Engineer: The target is a polymerase beta nucleotidyltransferase domain-containing protein from Candidatus Atribacteria bacterium RBG_16_35_8: MKATAVYKKREEEILDKIVSLLKEDIKPNRILLFGSRAVGKYNPGSDFDIAVDGKKIDVRRMRELKEKLEEVLGLHKVDIIFLESVDKEFENIILRRGKILYERCT

The starting binder is a nanobody: EVQLVESGGGLVQTGGSLRLSCTASGSLSSLISMGWYRQVPGTQYELVAGILKRDLISYEDSVKGRFTISRDNAKNTLYLQMNSLKPEDTGMYYCAGYARDEPDKSWGQGTQVTVSS

Folding the sequences together gives this model.
Amino acid sequence: MKATAVYKKREEEILDKIVSLLKEDIKPNRILLFGSRAVGKYNPGSDFDIAVDGKKIDVRRMRELKEKLEEVLGLHKVDIIFLESVDKEFENIILRRGKILYERCT
Amino acid sequence: EVQLVESGGGLVQTGGSLRLSCTASGSLSSLISMGWYRQVPGTQYELVAGILKRDLISYEDSVKGRFTISRDNAKNTLYLQMNSLKPEDTGMYYCAGYARDEPDKSWGQGTQVTVSS
Repeated sequence: MKATAVYKKREEEILDKIVSLLKEDIKPNRILLFGSRAVGKYNPGSDFDIAVDGKKIDVRRMRELKEKLEEVLGLHKVDIIFLESVDKEFENIILRRGKILYERCT
Repeated sequence: EVQLVESGGGLVQTGGSLRLSCTASGSLSSLISMGWYRQVPGTQYELVAGILKRDLISYEDSVKGRFTISRDNAKNTLYLQMNSLKPEDTGMYYCAGYARDEPDKSWGQGTQVTVSS
């Protein structure tokens, strides 16, 4: 197995775990990957930059969620941004350039 | 809580340049979003230029090509280079950002930019 294929499989496994935790805890409309991993310009240690289209949660729940994510992610770091909390200019960029990891069926 | 302090404002003639600086009390790398905002009289704050994470940069249309946002992690400072200034750029400029896991932005106290004709 080539090194690139191993990194891609590992990335997908991590993303699946992230999506599963976020769906349960936040019940969002969408979850997107953005940043370097979304555009394929990353190394194996790059952060997982995650945008959530959903109601933001309070600081206590965010800290609890982050603790669960850290248990799953090992040495990888995840950053979670709620689209309602960022300026519209950035929301538009994330929606245009990001990869949808999950979208609620309606 | 991150504290932000702006500097570099002042009075300048049309066509002139200013460089605003914003120094953070913690590491800039702890901030997931940072930007410069200005208050148009009688309105809300508007994003002039911002950085999300390391490499997502946005500029207001009216400043594109004239303003450049940058940061220096070693100096723990966010910059706004303002060239070709116009009287309509006059206003109070604020540095703002939020850290990972913080629900609200932290704001500086502002620095006045005045562009004379």

Where does it sit?

Analyst: Numbering each chain sequentially, binder CDR1 and CDR2 cover a hydrophobic patch including target F34, I81, F90 and I94. Binder K53 and R100 meet an acidic cluster of target D47, D49 and D79, while framework Y37 hydrogen-bonds to target D87. The structures are modeled, so every effect on binding is a prediction, not a measurement.

Engineer: What does Y to I at position 98 do?

Analyst: It is expected to help. In CDR3, tyrosine only grazes target I81, S85 and V86, whereas isoleucine settles against S85. The compact side chain probably fits better. This mutant becomes the baseline.

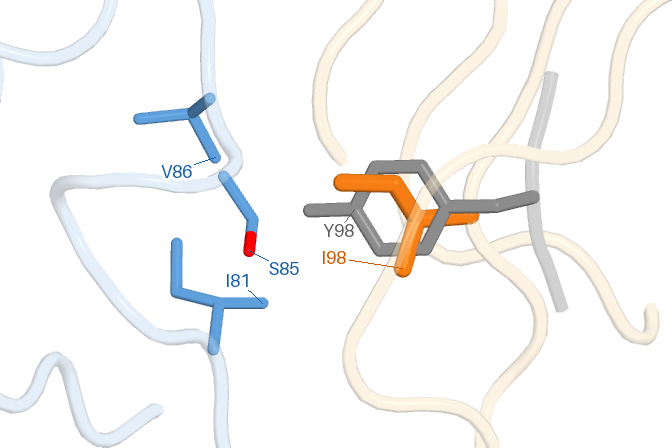
Y to I at position 98 beside target I81, S85 and V86, with the old side chain gray, the new orange and target residues blue. Only one of the repeated predictions is pictured each time, with dashes for its possible hydrogen bonds; a bond that most other predictions lack is treated as absent in the text.

Engineer: And L to V at position 52, with R to Y at position 100?

Analyst: That pair is expected to hurt badly. Valine keeps target F90 but no longer reaches F34 or I94, and uncharged tyrosine gives up the salt bridge to target D79. Either loss could be responsible.

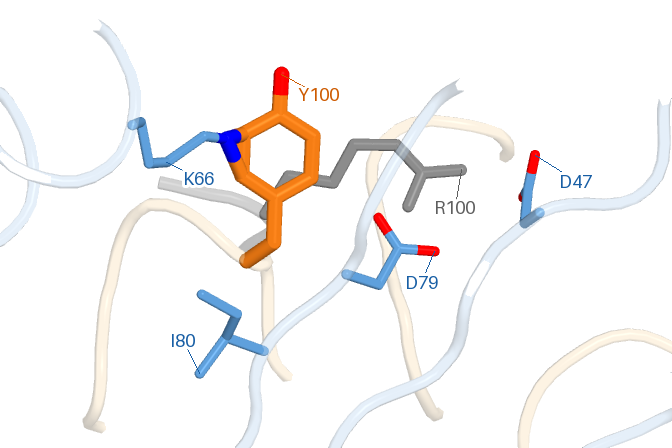
R to Y at position 100, with target D47, K66, D79 and I80.

Engineer: What about L to W at position 52?

Analyst: Tryptophan is expected to hurt greatly. It touches target F34 and F90 but loses I94, and binder K53, L56 and S58 lose packing too. Its bulk may displace CDR2.

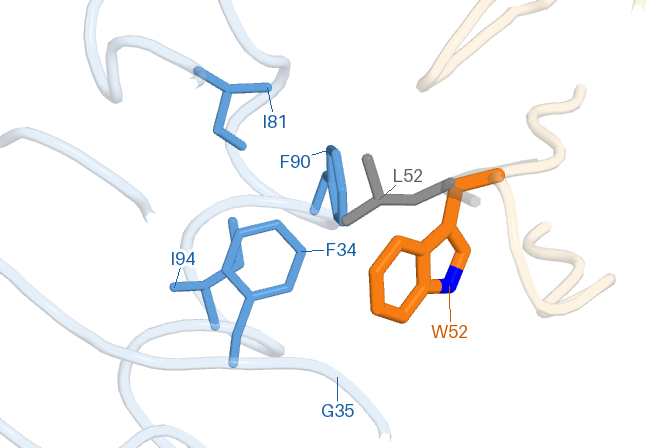
L to W at position 52, with target F34, F90 and I94.

Engineer: How about S to T at position 33, with R to P at position 54?

Analyst: Together they are expected to help, and both enter the baseline. Neither original residue holds a steady contact. Threonine now meets target F90, while proline may stiffen CDR2 without engaging the target. Binder I32 gains target F34 and binder I98 gains V86, though binder L56 leaves F90. The credit cannot be divided.

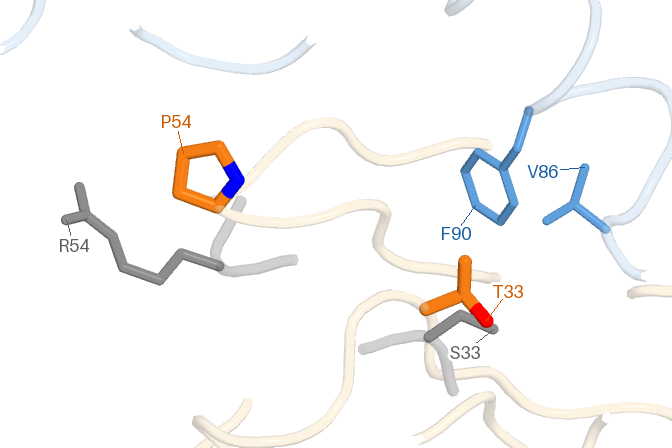
S to T at position 33 and R to P at position 54, with target V86 and F90.

Engineer: Then T to A at position 33?

Analyst: The mutation is expected to hurt. Alanine still touches target F90, but binder D104 loses a hydrogen bond to target S85. Threonine's branched shape may fill this space better.

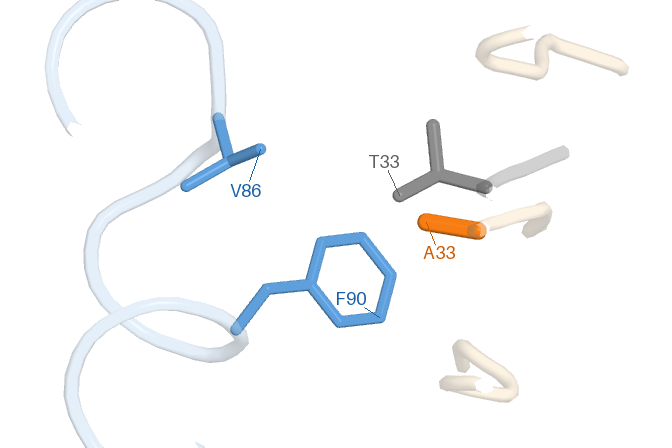
T to A at position 33, with target V86 and F90.

Engineer: Take I to S at position 32, with R to G at position 100.

Analyst: They are expected to hurt severely. Isoleucine lies against target F34, D79 and I81; serine merely brushes I81. Glycine removes the salt bridge to target D79, and other CDR3 contacts go too. Hydrophobic cover and charge pairing vanish together, so neither takes sole blame.

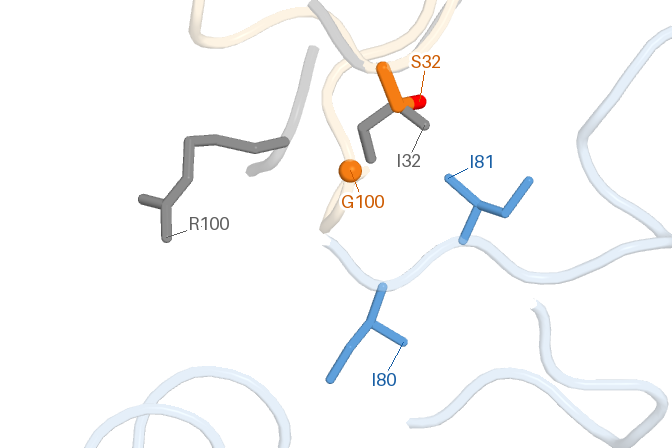
I to S at position 32 and R to G at position 100, with target I80 and I81 and the old binder overlaid on the new pose.

Engineer: What of D to G at position 101?

Analyst: It is expected to make little difference. The salt bridge to target K66 disappears, and glycine only skims M62. Water may compete with that bridge, limiting its worth. The baseline stays.

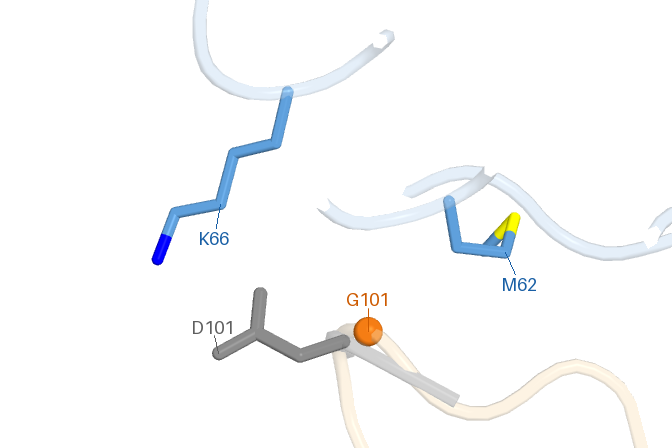
D to G at position 101, with target M62 and K66.

Engineer: And P to V at position 103?

Analyst: Valine is expected to help and joins the baseline. This CDR3 position trades target V59 for K56 and M62, keeping its backbone hydrogen bond to S85. Methionine and lysine's carbon chain plausibly suit a small hydrophobic partner. Binder P54 also reaches target S36.

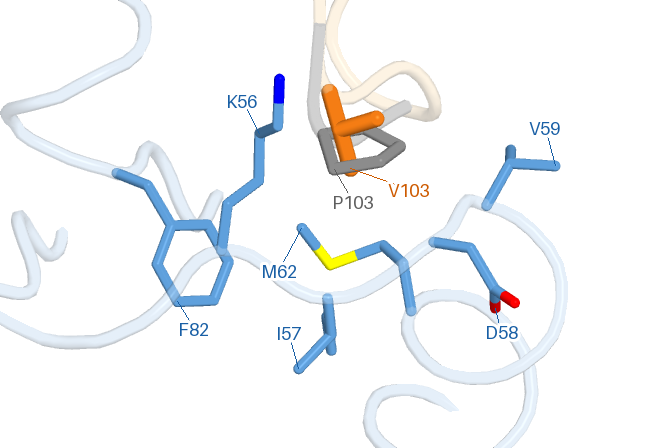
P to V at position 103, with target K56, V59, M62 and F82.

Engineer: How do S to V at position 58 and I to L at position 98 fare?

Analyst: The combination is expected to hurt. Valine rests on target E89 and I93, which serine hardly reaches, but leucine swaps target S85 and V86 for I81. Branching may matter at 98, though neither mutation is isolated.

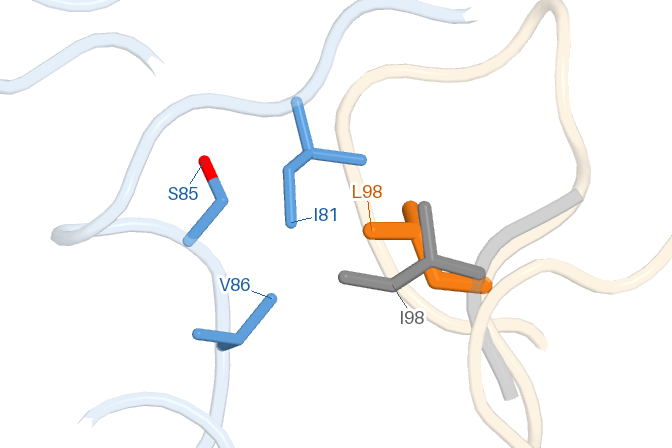
I to L at position 98, with target I81, S85 and V86.

Engineer: What happens with G to Y at position 50?

Analyst: Here the change is expected to hurt. Glycine, at the base of CDR2, scarcely meets target F90, while tyrosine presses against E89 and F90. Added contact doesn't explain the setback; crowding is one possibility.

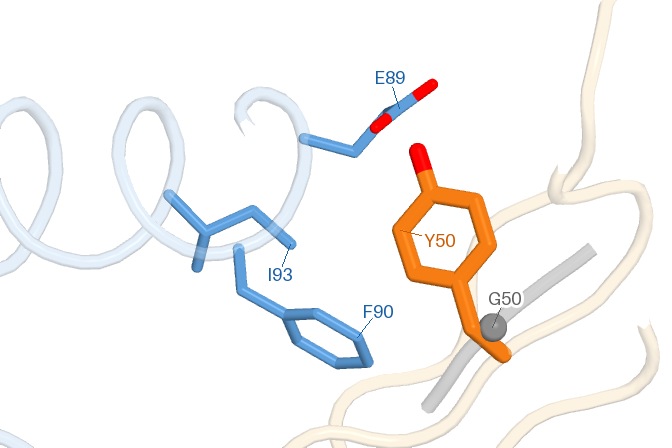
G to Y at position 50, with target E89, F90 and I93.

Engineer: Consider K to R at position 53, with D to G at position 101.

Analyst: No real change is expected. Arginine keeps salt bridges to target D49 and D79 but misses D47. Glycine drops the bridge to target K66, and binder R100 loses its backbone hydrogen bond there.

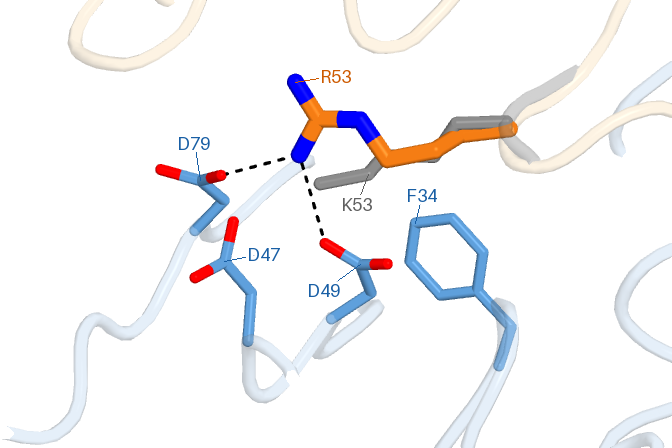
K to R at position 53, with target F34, D47, D49 and D79.

Engineer: And L to M at position 52?

Analyst: Methionine is expected to hurt. It retains target F34, F90 and I94 but loses I93. Despite gains elsewhere, binder I32 and T33 leave target F34 and F90, respectively. As with valine and tryptophan, hydrophobicity seems insufficient without leucine's shape.

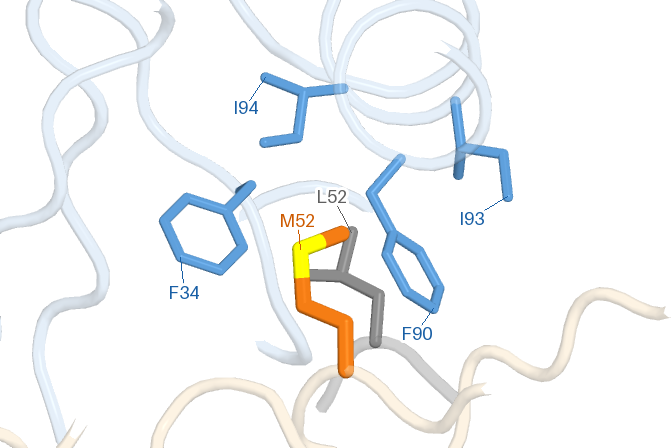
L to M at position 52, with target F34, F90, I93 and I94.

Engineer: What about K to R at position 53 alone?

Analyst: It is expected to be neutral. Again target D47 is lost while D49 and D79 stay paired, suggesting that the acidic cluster accepts either positive side chain.

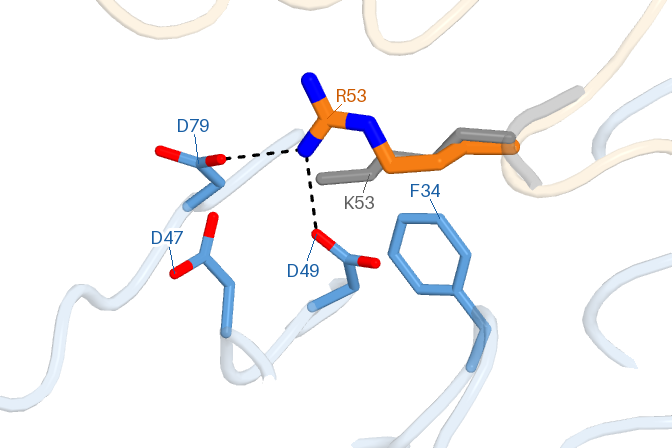
K to R at position 53, with target F34, D47, D49 and D79.

Engineer: And S to T at position 58?

Analyst: Little effect is expected. Threonine turns serine's glancing approach to target E89 and I93 into firmer contact, apparently without benefit. Valine makes the same contacts, which casts some suspicion on its companion mutation at 98.

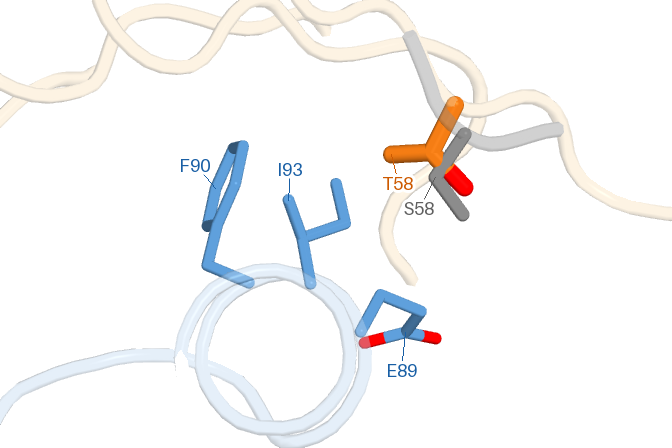
S to T at position 58, with target E89, F90 and I93.

Engineer: How about L to I at position 28, with M to I at position 34?

Analyst: Binding is expected to stay much the same. In CDR1, neither residue at 28 engages the target steadily, and both at 34 just graze target F90.

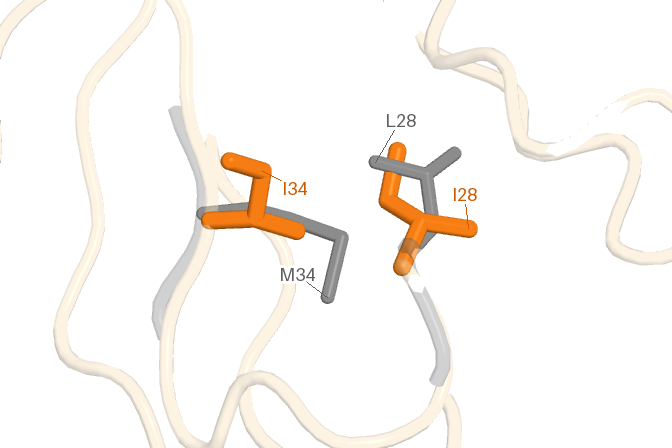
L to I at position 28 and M to I at position 34, with no target residue near enough to draw.

Engineer: What does D to G at position 101 do with V103 in place?

Analyst: It is still expected to matter little. The salt bridge and binder R100's backbone hydrogen bond to target K66 both go, so that lysine seems a minor anchor.

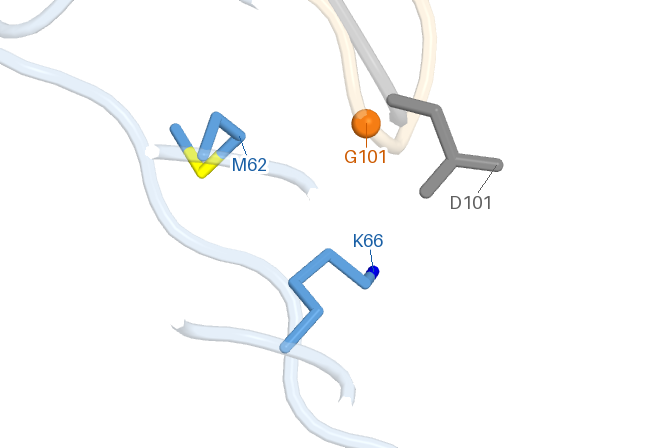
D to G at position 101, with target M62 and K66.

Engineer: And L to D at position 56?

Analyst: The expected result is a draw. Aspartate keeps this CDR2 position against target I93 and R97 and adds a salt bridge to R97, while binder P54 leaves target S36. The cost of partly burying a charge may cancel the gain.

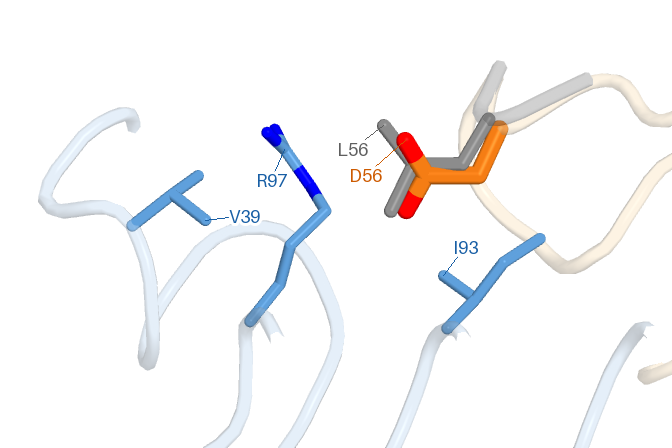
L to D at position 56, with target V39, I93 and R97.

Engineer: What of D to G at position 101, with E to M at position 102?

Analyst: They are expected neither to help nor to hurt. The same bonds to target K66 disappear, and methionine, like glutamate, only brushes target V59 and M62.

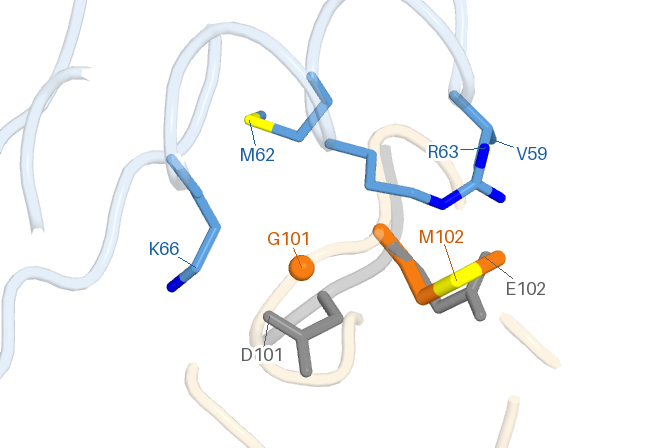
D to G at position 101 and E to M at position 102, with target V59, M62, R63 and K66.

Engineer: Which design comes out best?

Analyst: The baseline carrying T33, P54, I98 and V103. It has a confidently modeled interface and is predicted to bind far better than the start: EVQLVESGGGLVQTGGSLRLSCTASGSLSSLITMGWYRQVPGTQYELVAGILKPDLISYEDSVKGRFTISRDNAKNTLYLQMNSLKPEDTGMYYCAGIARDEVDKSWGQGTQVTVSS

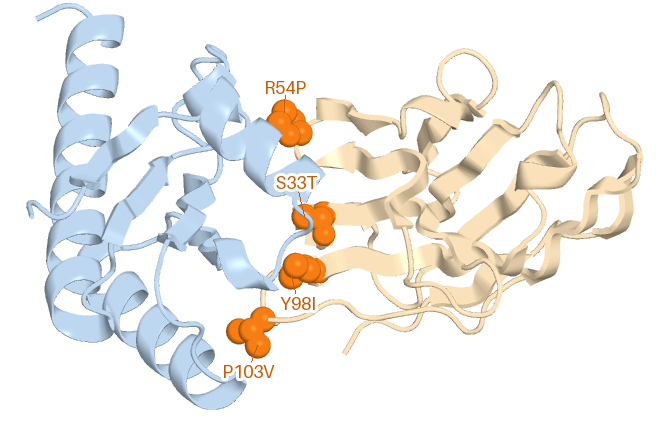
The final complex, with the target pale blue, the binder pale orange and side chains differing from the start as orange spheres.

Engineer: So what does this target want from a binder?

Analyst: The predictions favor closely fitted hydrophobic side chains beside positive charge. Binder L52 covers target F34, F90, I93 and I94, flanked by binder I32 and T33. Binder I98 suits target S85 and V86, and binder V103 suits target K56 and M62. The acidic cluster appears to want lysine or arginine at 53 and arginine at 100, although 100, like 32, changes only in paired mutations. Binder Y37 and K105 hold target D87 in the model, but remain untested.

The predictions argue against reshaping L52, putting alanine at 33 or tyrosine at 50, or stripping I32 and R100 together. Binder positions 56, 58, 101 and 102 tolerate some change, and an extra contact or salt bridge does not by itself promise a gain.